# Antibody variants against a bacterial PIN family toxin

The target was a bacterial protein, the putative toxin component of a toxin-antitoxin system, PIN family.

Target sequence: MKIIFDTNILISAALKGGKPKSAISLVIASSRFVWIASDVIIQEYKEVLNRPKLKLPATTKQEWLEMIDLAVKLIDVSITVDFPRDRKDAKFLVCAIASNADYLVTGDRDFEEILDLGVTQVVTVSQFLELIEDK

Starting antibody Fv: VH: EVQLVQSGAEVKKPGESLKISCKGSGYSFTKSAIGWVRQMPGKGLEWMGYIFISLSFIRYSEKFKVQVTISADKSISTAYLQWSSLKASDTAMYYCARTYKKEGRGLALDVWGQGTLVTVSS VL: DIVMTQTPLSLSVTPGQPASISCRSSQSLSENDKNSYLHWYLQKPGQSPQLLIYEGSKRFSGVPDRFSGSGSGTDFTLKISRVEAEDVGVYYCMQDLNTYLTFGQGTKVEIK

Structure prediction before any mutation:
């Protein structure tokens, strides 16, 4: 299954760990999933991790930057998709449509306004963890 | 060459603690998960848990989650399996094995250690 | 938990004859794509397990072409086209579909 993580999920995982870190770690550890992103999404991940305001320890920042390089599968987004031009999340929606992603994992309420992403389901971290945890 | 080298055989008494090791070489250790597999005398293979090294993410089998502790030291490319209080029923062969994920794809347990025999006798 | 059931549990084979080992899972290991989250291992006497077949049908590096894996869904098969003396040992299937791994019980293969 193809999984896209919103940048906020990555930042929460790096700063606090918890369910965001568990979700990313499970996607990386399982052969069932692949963490996908477009070039512009990868650029955003790296840009945000490098912001001085986060006050990430240098070792933590380096571990996450290295993890992104090793674990994230790059998706070529060559299609044109017309979204409202003021949408900050357009890059995630374009990637989801271009790749036929199975899940877009986010906590952002702006995504709740999306009516149709084709096959892609928009889920919270908690919803995603419930879907992939099997007892 | 890719290798996992485990610590030597152990003879212990019930109630003693133990920490066995698995050292990886010949590859980027932090790109892997290290799994632990138990084989009781004359029995099959049982997965105990994984540690994904880079993020220190640990997943335990339900059967083993309160019996053992899995850990790693990235600085020396070594994973550990640890008991705080051994039981005679812990007598078994313990293997480490890696899962190595590249470009969002995983491999099965492709490289195995030589095993560590743990004997717990009263 | 995903239960893995192997049959037979023991197999005695005349040298040069074929062998077939079945593995059945309690839930499908072939979701939405053609990849199967099932792998085959051989443990030779006194040795560590070794990977033979990954993702249902892909032969691991250095594994002879007399070994083949097939199947999908809940039913998988390992075949040895001509059993040799060096093929003696216990064969295990293993699934990694979910975040938990499980092995089958093992199939002991012996030469008659």
């Amino acid at each position: 299954m193809k999984i896209i993580f919103d940048t906020n999920i990555l930042i929460s995982a790096a700063l606090k760990g918890g369910k965001p870190k568990s979700a990313i770690s499970l996607v990386i550890a399982s052969s069932r999933f692949v963490w996908i992103a477009s070039d512009v999404i990868i650029q955003e991940y790296k840009e945000v991790l490098n912001r001085p305001k986060l006050k990430l320890p240098a070792t933590t920042k380096q571990e996450w930057l290295e993890m992104i390089d090793l674990a994230v599968k790059l998706i070529d987004v060559s299609i044109t998709v017309d979204f409202p031009r003021d949408r900050k999340d357009a890059k995630f929606l374009v990637c989801a449509i271009a790749s036929n992603a199975d899940y877009l994992v986010t906590g952002d309420r702006d995504f709740e306004e999306i009516l149709d992403l084709g096959v892609t389901q928009v889920v919270t971290v908690s919803q995603f963890l419930e879907l992939i945890e099997d007892k | 060459e890719v290798q996992l080298v485990q610590s030597g055989a152990e003879v212990k008494k019930p109630g003693e603690s133990l920490k066995i090791s698995c050292k990886g070489s010949g590859y980027s250790f932090t790109k892997s998960a290290i799994g632990w597999v138990r084989q009781m005398p004359g029995k099959g293979l049982e997965w105990m848990g994984y540690i994904f090294i880079s993020l220190s993410f640990i997943r335990y089998s339900e059967k083993f989650k309160v019996q053992v502790t899995i850990s790693a030291d990235k600085s020396i490319s070594t994973a550990y399996l640890q008991w705080s209080s051994l039981k005679a029923s812990d007598t078994a062969m313990y293997y480490c094995a890696r899962t190595y994920k590249k470009e969002g794809r995983g491999l099965a347990l492709d490289v195995w250690g030589q095993g560590t025999l743990v004997t717990v006798s009263s | 938990d995903i239960v893995m059931t192997q049959t037979p549990l023991s197999l005695s084979v005349t040298p040069g004859q074929p062998a077939s080992i079945s593995c059945r899972s309690s839930q499908s290991l072939s979701e939405n794509d053609k990849n199967s989250y099932l792998h085959w291992y051989l443990q030779k006497p006194g040795q560590s397990p070794q990977l033979l077949i990954y993702e249902g049908s892909k032969r691991f590096s250095g594994v002879p072409d007399r070994f083949s894996g097939s199947g999908s869904g809940t039913d998988f098969t390992l075949k040895i086209s001509r059993v040799e003396a060096e093929d003696v040992g216990v064969y295990y299937c293993m699934q990694d579909l979910n975040t938990y791994l499980t092995f089958g019980q093992g199939t002991k293969v012996e030469i008659k």

All structures and binding outcomes described here were computed predictions, not measurements.

## The HC loop facing the target's helices

The first step changed Leu55 to Val in CDR-H2 of the heavy chain (HC; each chain is numbered sequentially), and predicted binding was weaker than for the starting design. HC Leu55 had rested against target Trp64 and made a backbone hydrogen bond to target Lys21. With valine, the antibody could not be placed reliably. Valine is shorter and branches next to the backbone, so it may have failed to reach the tryptophan.

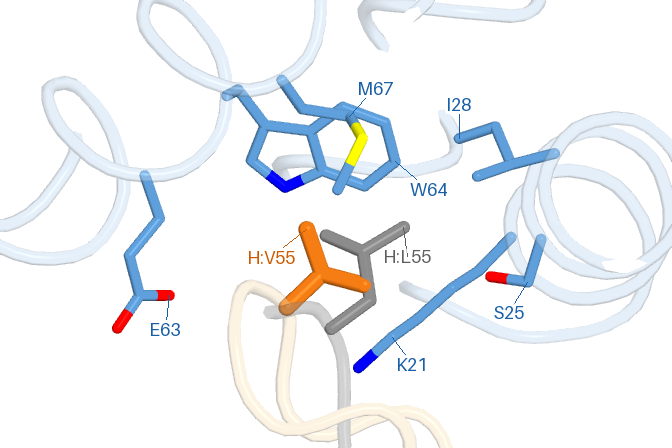
HC Leu55 to Val near target Lys21, Trp64 and Met67, with the old side chain in gray, the new one in orange and target residues in blue. Here and below, any dashes link polar atoms that lie close in one sampled model; the description keeps to bonds found in a majority of the models.

Mutating HC Leu55 to Asn also weakened predicted binding, and again left the pose uncertain. Asparagine is close to leucine in shape but polar, and an amide is costly to bury without hydrogen-bond partners. Together, the two variants suggested that the surface by target Trp64 called for both reach and hydrophobicity.

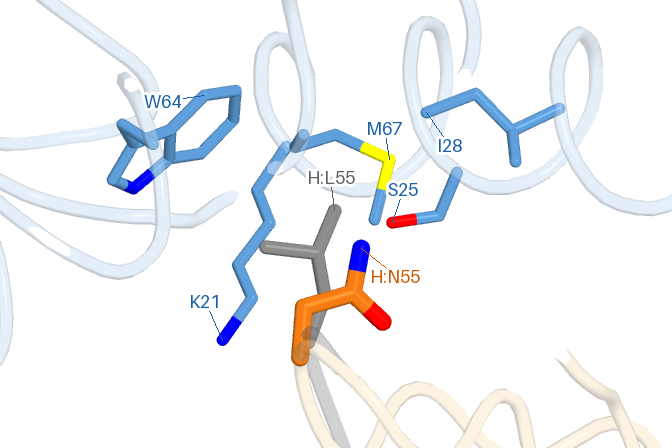
HC Leu55 to Asn, overlaid on the earlier design's pose, near target Lys21, Trp64 and Met67.

Next door, HC Ser54 to Glu gave weaker predicted binding, so the starting design remained the running best. The serine had only grazed target Glu63 and Met67. No dependable complex emerged for the variant, but a longer, negatively charged side chain could have been both crowded and repelled beside that glutamate.

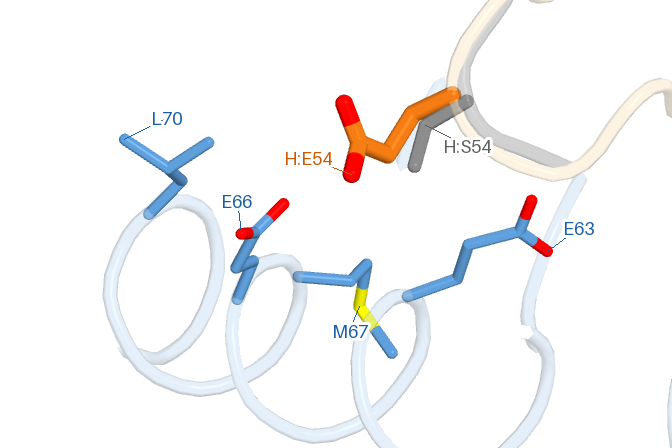
HC Ser54 to Glu beside target Glu63, Glu66, Met67 and Leu70.

The fourth step paired HC Ser54 to Gly with Asn35 to Arg in CDR-L1 of the light chain (LC). Predicted binding was much stronger, and both mutations entered the running best. Glycine skimmed target Glu63 and Met67 as serine had, while LC Arg35 brushed target Met1, Ser31 and Arg32, where asparagine had held no lasting contact. The clearer gains lay elsewhere: HC Tyr50 settled against target Ala29, HC Leu55 against target Met67, and LC Glu31 against target Met1. Glycine may have let the loop sit closer, but its share could not be separated from the arginine's.

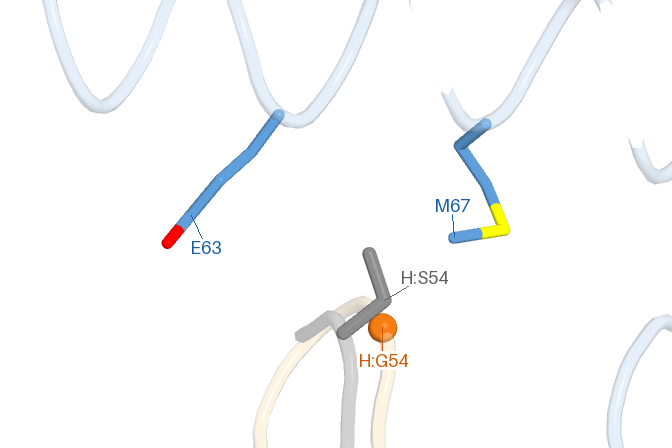
HC Ser54 to Gly beside target Glu63 and Met67.

## Both chains along target Ser22 to Arg32

Combining HC Thr30 to Phe in CDR-H1 with HC Phe57 to Pro in CDR-H2 made predicted binding much weaker. HC Thr30 had lain at the fringe of target Glu66, Met67 and Leu70, whereas HC Phe57 had covered target Ser22, Ser25 and Leu26. The variant had no trustworthy pose. Proline removes a broad ring and constrains the backbone, a plausible cause, though the added bulk at HC position 30 could also have contributed.

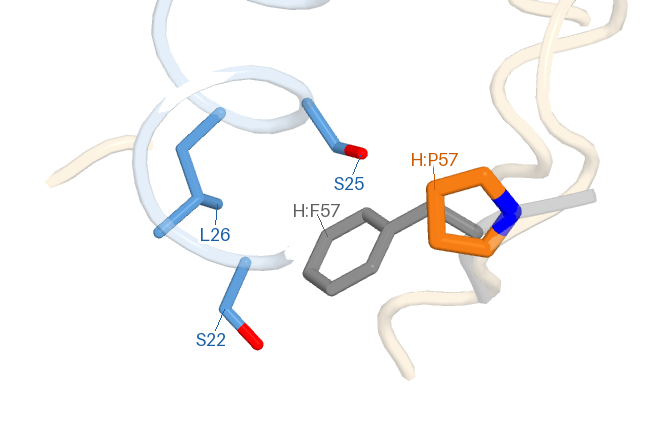
HC Phe57 to Pro, overlaid on the earlier design's pose, near target Ser22, Ser25 and Leu26.

The next step made HC Phe52 to Glu in CDR-H2 and LC Asp96 to Arg in CDR-L3, and predicted binding was again far weaker than for the running best. The phenylalanine had sat on a hydrophobic patch of target Ile28, Ala29 and Met67, and the aspartate had hydrogen-bonded to target Ser31. The new complex was too uncertain to interpret. Either placing a charge on that patch or replacing a short hydrogen-bond acceptor with a long donor could have been responsible.

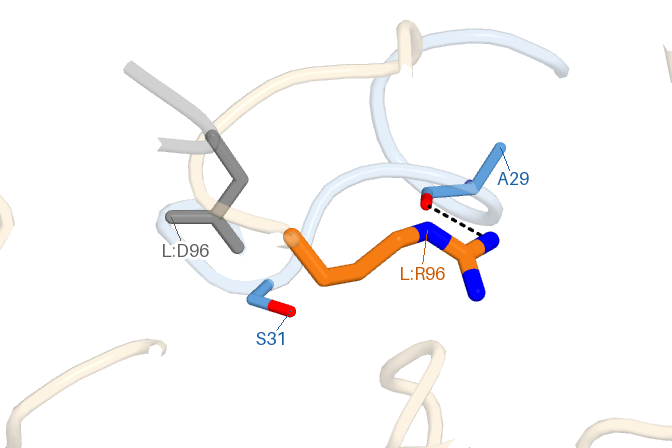
LC Asp96 to Arg near target Ala29 and Ser31.

With LC Tyr37 to Phe in CDR-L1 and LC Leu97 to Met in CDR-L3, predicted binding became stronger, and both were carried forward. Each position still lay against target Arg32, whose long side chain offers a surface for nonpolar groups, and LC Met97 kept the backbone hydrogen bond to it. In CDR-H3, HC Arg105 and Gly106 gained backbone hydrogen bonds to target Ser31, and HC Leu107 met target Ala29. Meanwhile HC Tyr50 left that alanine, and LC Asp96 lost its bond to the serine. Contacts at the mutated sites did not explain the gain, which may have reflected this rearrangement nearby.

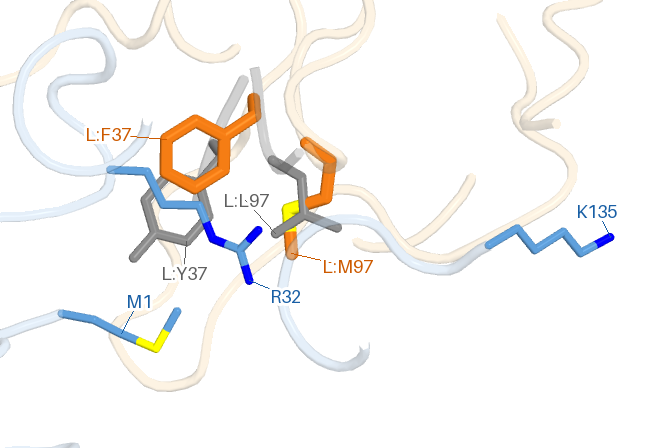
LC Leu97 to Met and LC Tyr37 to Phe with target Met1, Arg32 and Lys135.

HC Phe52 to Leu, made alone, strengthened predicted binding and joined the running best. Leucine kept target Ile28 and Ala29 as partners and traded target Met67 for Ser25. HC Ala33 and Tyr50 closed onto target Ala29, and LC Asp96 recovered its hydrogen bond to target Ser31, although HC Lys101 lost its packing against target Ile28, Ser30 and Ser31. A smaller side chain that was still hydrophobic probably let its neighbors fit more snugly around the alanine.

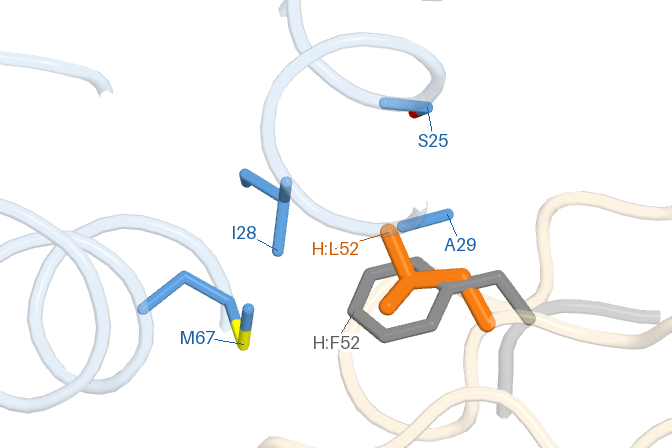
HC Phe52 to Leu among target Ser25, Ile28, Ala29 and Met67.

The ninth step introduced HC Tyr50 to Glu in CDR-H2 and LC Met97 to Glu, and predicted binding weakened. LC Glu97 retained the backbone hydrogen bond to target Arg32 and formed a salt bridge where methionine had packed, and HC Lys101 regained its packing against target Ile28. However, HC Glu50 scarcely reached target Ala29, and HC Ala33 lost it. The salt bridge from HC Arg59 to target Glu133 also disappeared, as did the contact of LC Glu31 with target Met1. The new charge pair apparently could not repay these losses.

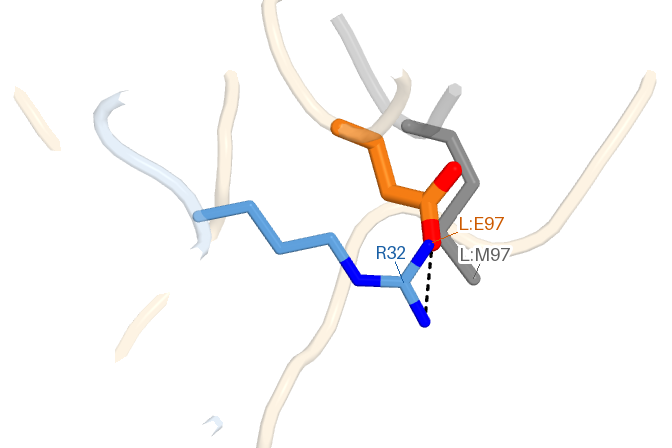
LC Met97 to Glu beside target Arg32.

## The target's Glu63 helix and C-terminal end

Changing HC Gly54 to Tyr left predicted binding much weaker. Where glycine had hardly met the target, tyrosine lay against target Glu63, Glu66 and Met67 and hydrogen-bonded to Glu66. Across the interface, LC Thr99 lost target Ile132. The richer local contacts did not explain the result; the ring may have propped the antibody away from its preferred position, or the loop may have needed glycine's flexibility.

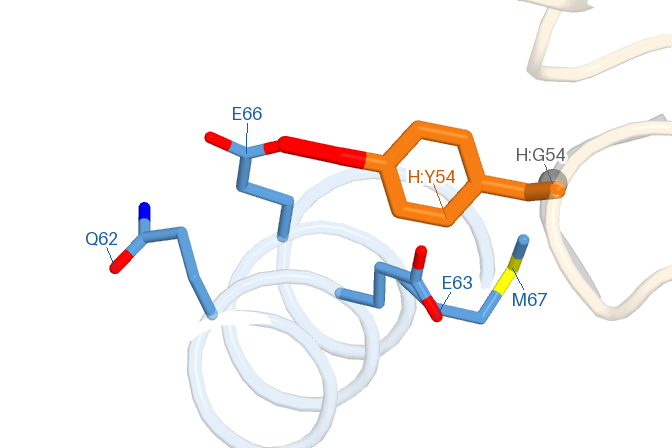
HC Gly54 to Tyr beside target Gln62, Glu63, Glu66 and Met67.

HC Leu55 to Tyr came together with LC Tyr100 to Asn in CDR-L3, and the pair was predicted to bind far more weakly. The leucine had nestled against target Trp64 and Met67, while LC Tyr100 had only brushed target Asp134. The prediction settled on no clear arrangement. Neither mutation was isolated, but an oversized residue at HC position 55 would fit the preference for leucine seen with valine and asparagine.

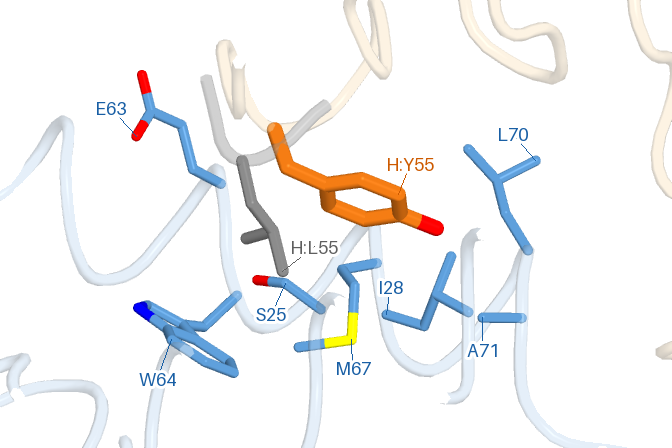
HC Leu55 to Tyr among target Ile28, Trp64, Met67 and Leu70.

When HC Lys31 to Ala in CDR-H1 was combined with HC Arg59 to Lys in CDR-H2, predicted binding was essentially unchanged, and neither was kept. Alanine still touched target Leu70 but lacked lysine's hydrogen bond to its backbone. HC Lys59 found no steady partner, giving up arginine's packing against target Leu26 and salt bridge to target Glu133. New packing, of HC Lys101 against target Ile28 and Ser30 and of LC Tyr100 against target Asp134, may have compensated. Alternatively, the lost interactions were worth little, as is common where water competes for polar groups.

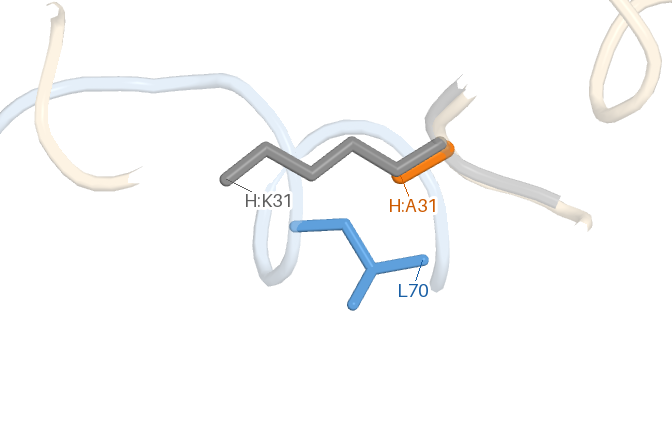
HC Lys31 to Ala beside target Leu70.

LC Arg35 to Tyr with LC Thr99 to Ile, the latter in CDR-L3, produced weaker predicted binding. The arginine had by then been hydrogen-bonding to the backbone of target Ser31, whereas tyrosine merely grazed target Met1. Isoleucine stayed on target Leu26 but exchanged target Ile132 for Glu133, a less natural partner for a nonpolar group. HC Lys101 gained packing against target Ile28, while HC Ala33 and Arg59 lost theirs against target Ala29 and Leu26, respectively. Either mutation could have carried the cost.

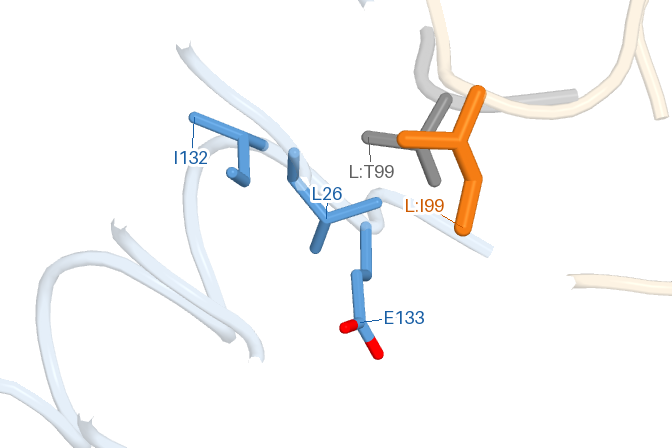
LC Thr99 to Ile near target Leu26, Ile132 and Glu133.

After HC Gly54 to His, predicted binding was weaker than for the running best. Unlike glycine, histidine pressed against target Glu63, Glu66 and Met67 and hydrogen-bonded to the Glu63 backbone, but HC Ala33 came off target Ala29. As with tyrosine, contacts gained here accompanied a loss elsewhere, suggesting that bulk at this position disturbed the wider fit.

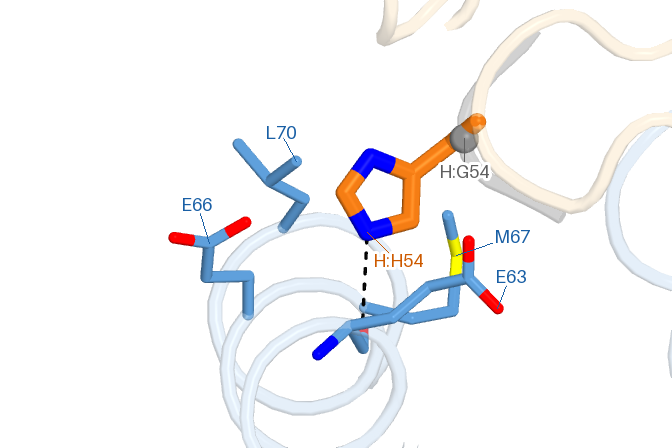
HC Gly54 to His beside target Glu63, Glu66, Met67 and Leu70.

LC Tyr100 to Phe left predicted binding about level and was not carried forward. Tyrosine had only skimmed target Asp134, while phenylalanine lay against it and made a backbone hydrogen bond. LC Thr99, however, lost target Ile132. These changes may have cancelled out, and the hydroxyl appeared dispensable.

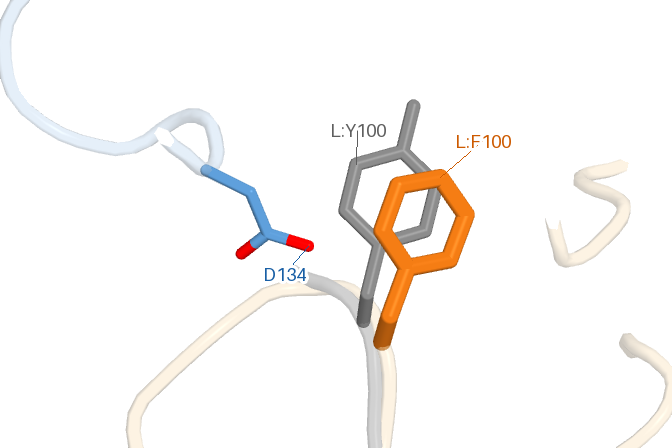
LC Tyr100 to Phe beside target Asp134.

## The interface as a whole

The best design overall came from the eighth step, with much stronger predicted binding than the start and a confidently modelled interface. It carried HC Phe52 to Leu, HC Ser54 to Gly, LC Asn35 to Arg, LC Tyr37 to Phe and LC Leu97 to Met.

Final antibody Fv: VH: EVQLVQSGAEVKKPGESLKISCKGSGYSFTKSAIGWVRQMPGKGLEWMGYILIGLSFIRYSEKFKVQVTISADKSISTAYLQWSSLKASDTAMYYCARTYKKEGRGLALDVWGQGTLVTVSS VL: DIVMTQTPLSLSVTPGQPASISCRSSQSLSENDKRSFLHWYLQKPGQSPQLLIYEGSKRFSGVPDRFSGSGSGTDFTLKISRVEAEDVGVYYCMQDMNTYLTFGQGTKVEIK

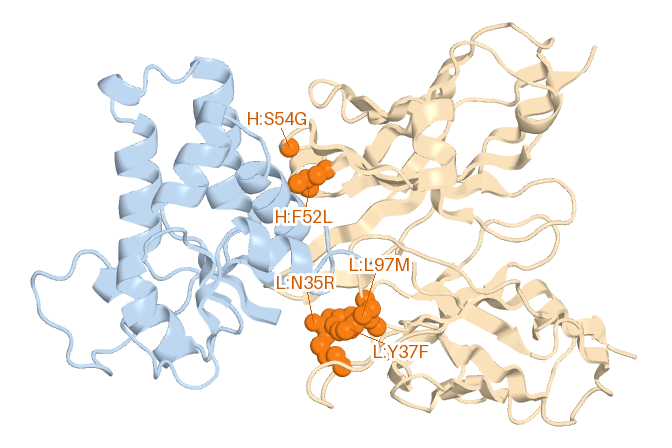
The whole final complex, with the target in pale blue, the binder in pale orange and side chains that differ from the start as orange spheres.

The predictions favored a closely fitted, hydrophobic CDR-H2: HC Leu52 on target Ile28 and Ala29, HC Leu55 on target Trp64 and Met67, and a compact glycine at HC position 54. Paired mutations gave less direct support to aromatic rings at HC positions 50 and 57, over target Ala29 and Leu26. Around target Ser31 and Arg32, the favored design used LC Arg35 and Asp96 for hydrogen bonds and LC Phe37 and Met97 for packing. HC Lys101 bonded to the nearby target backbone, and LC Glu31 and HC Lys74 formed salt bridges with target Arg32 and Glu63, though these residues were never varied. HC positions 31 and 59 and LC position 100 tolerated some change.

The predictions disfavored bulk at HC position 54, shorter or more polar replacements for HC Leu55, and variants that put proline at HC position 57 or glutamate against the hydrophobic patch. An added hydrogen bond or salt bridge was not enough to strengthen predicted binding when the surrounding fit suffered.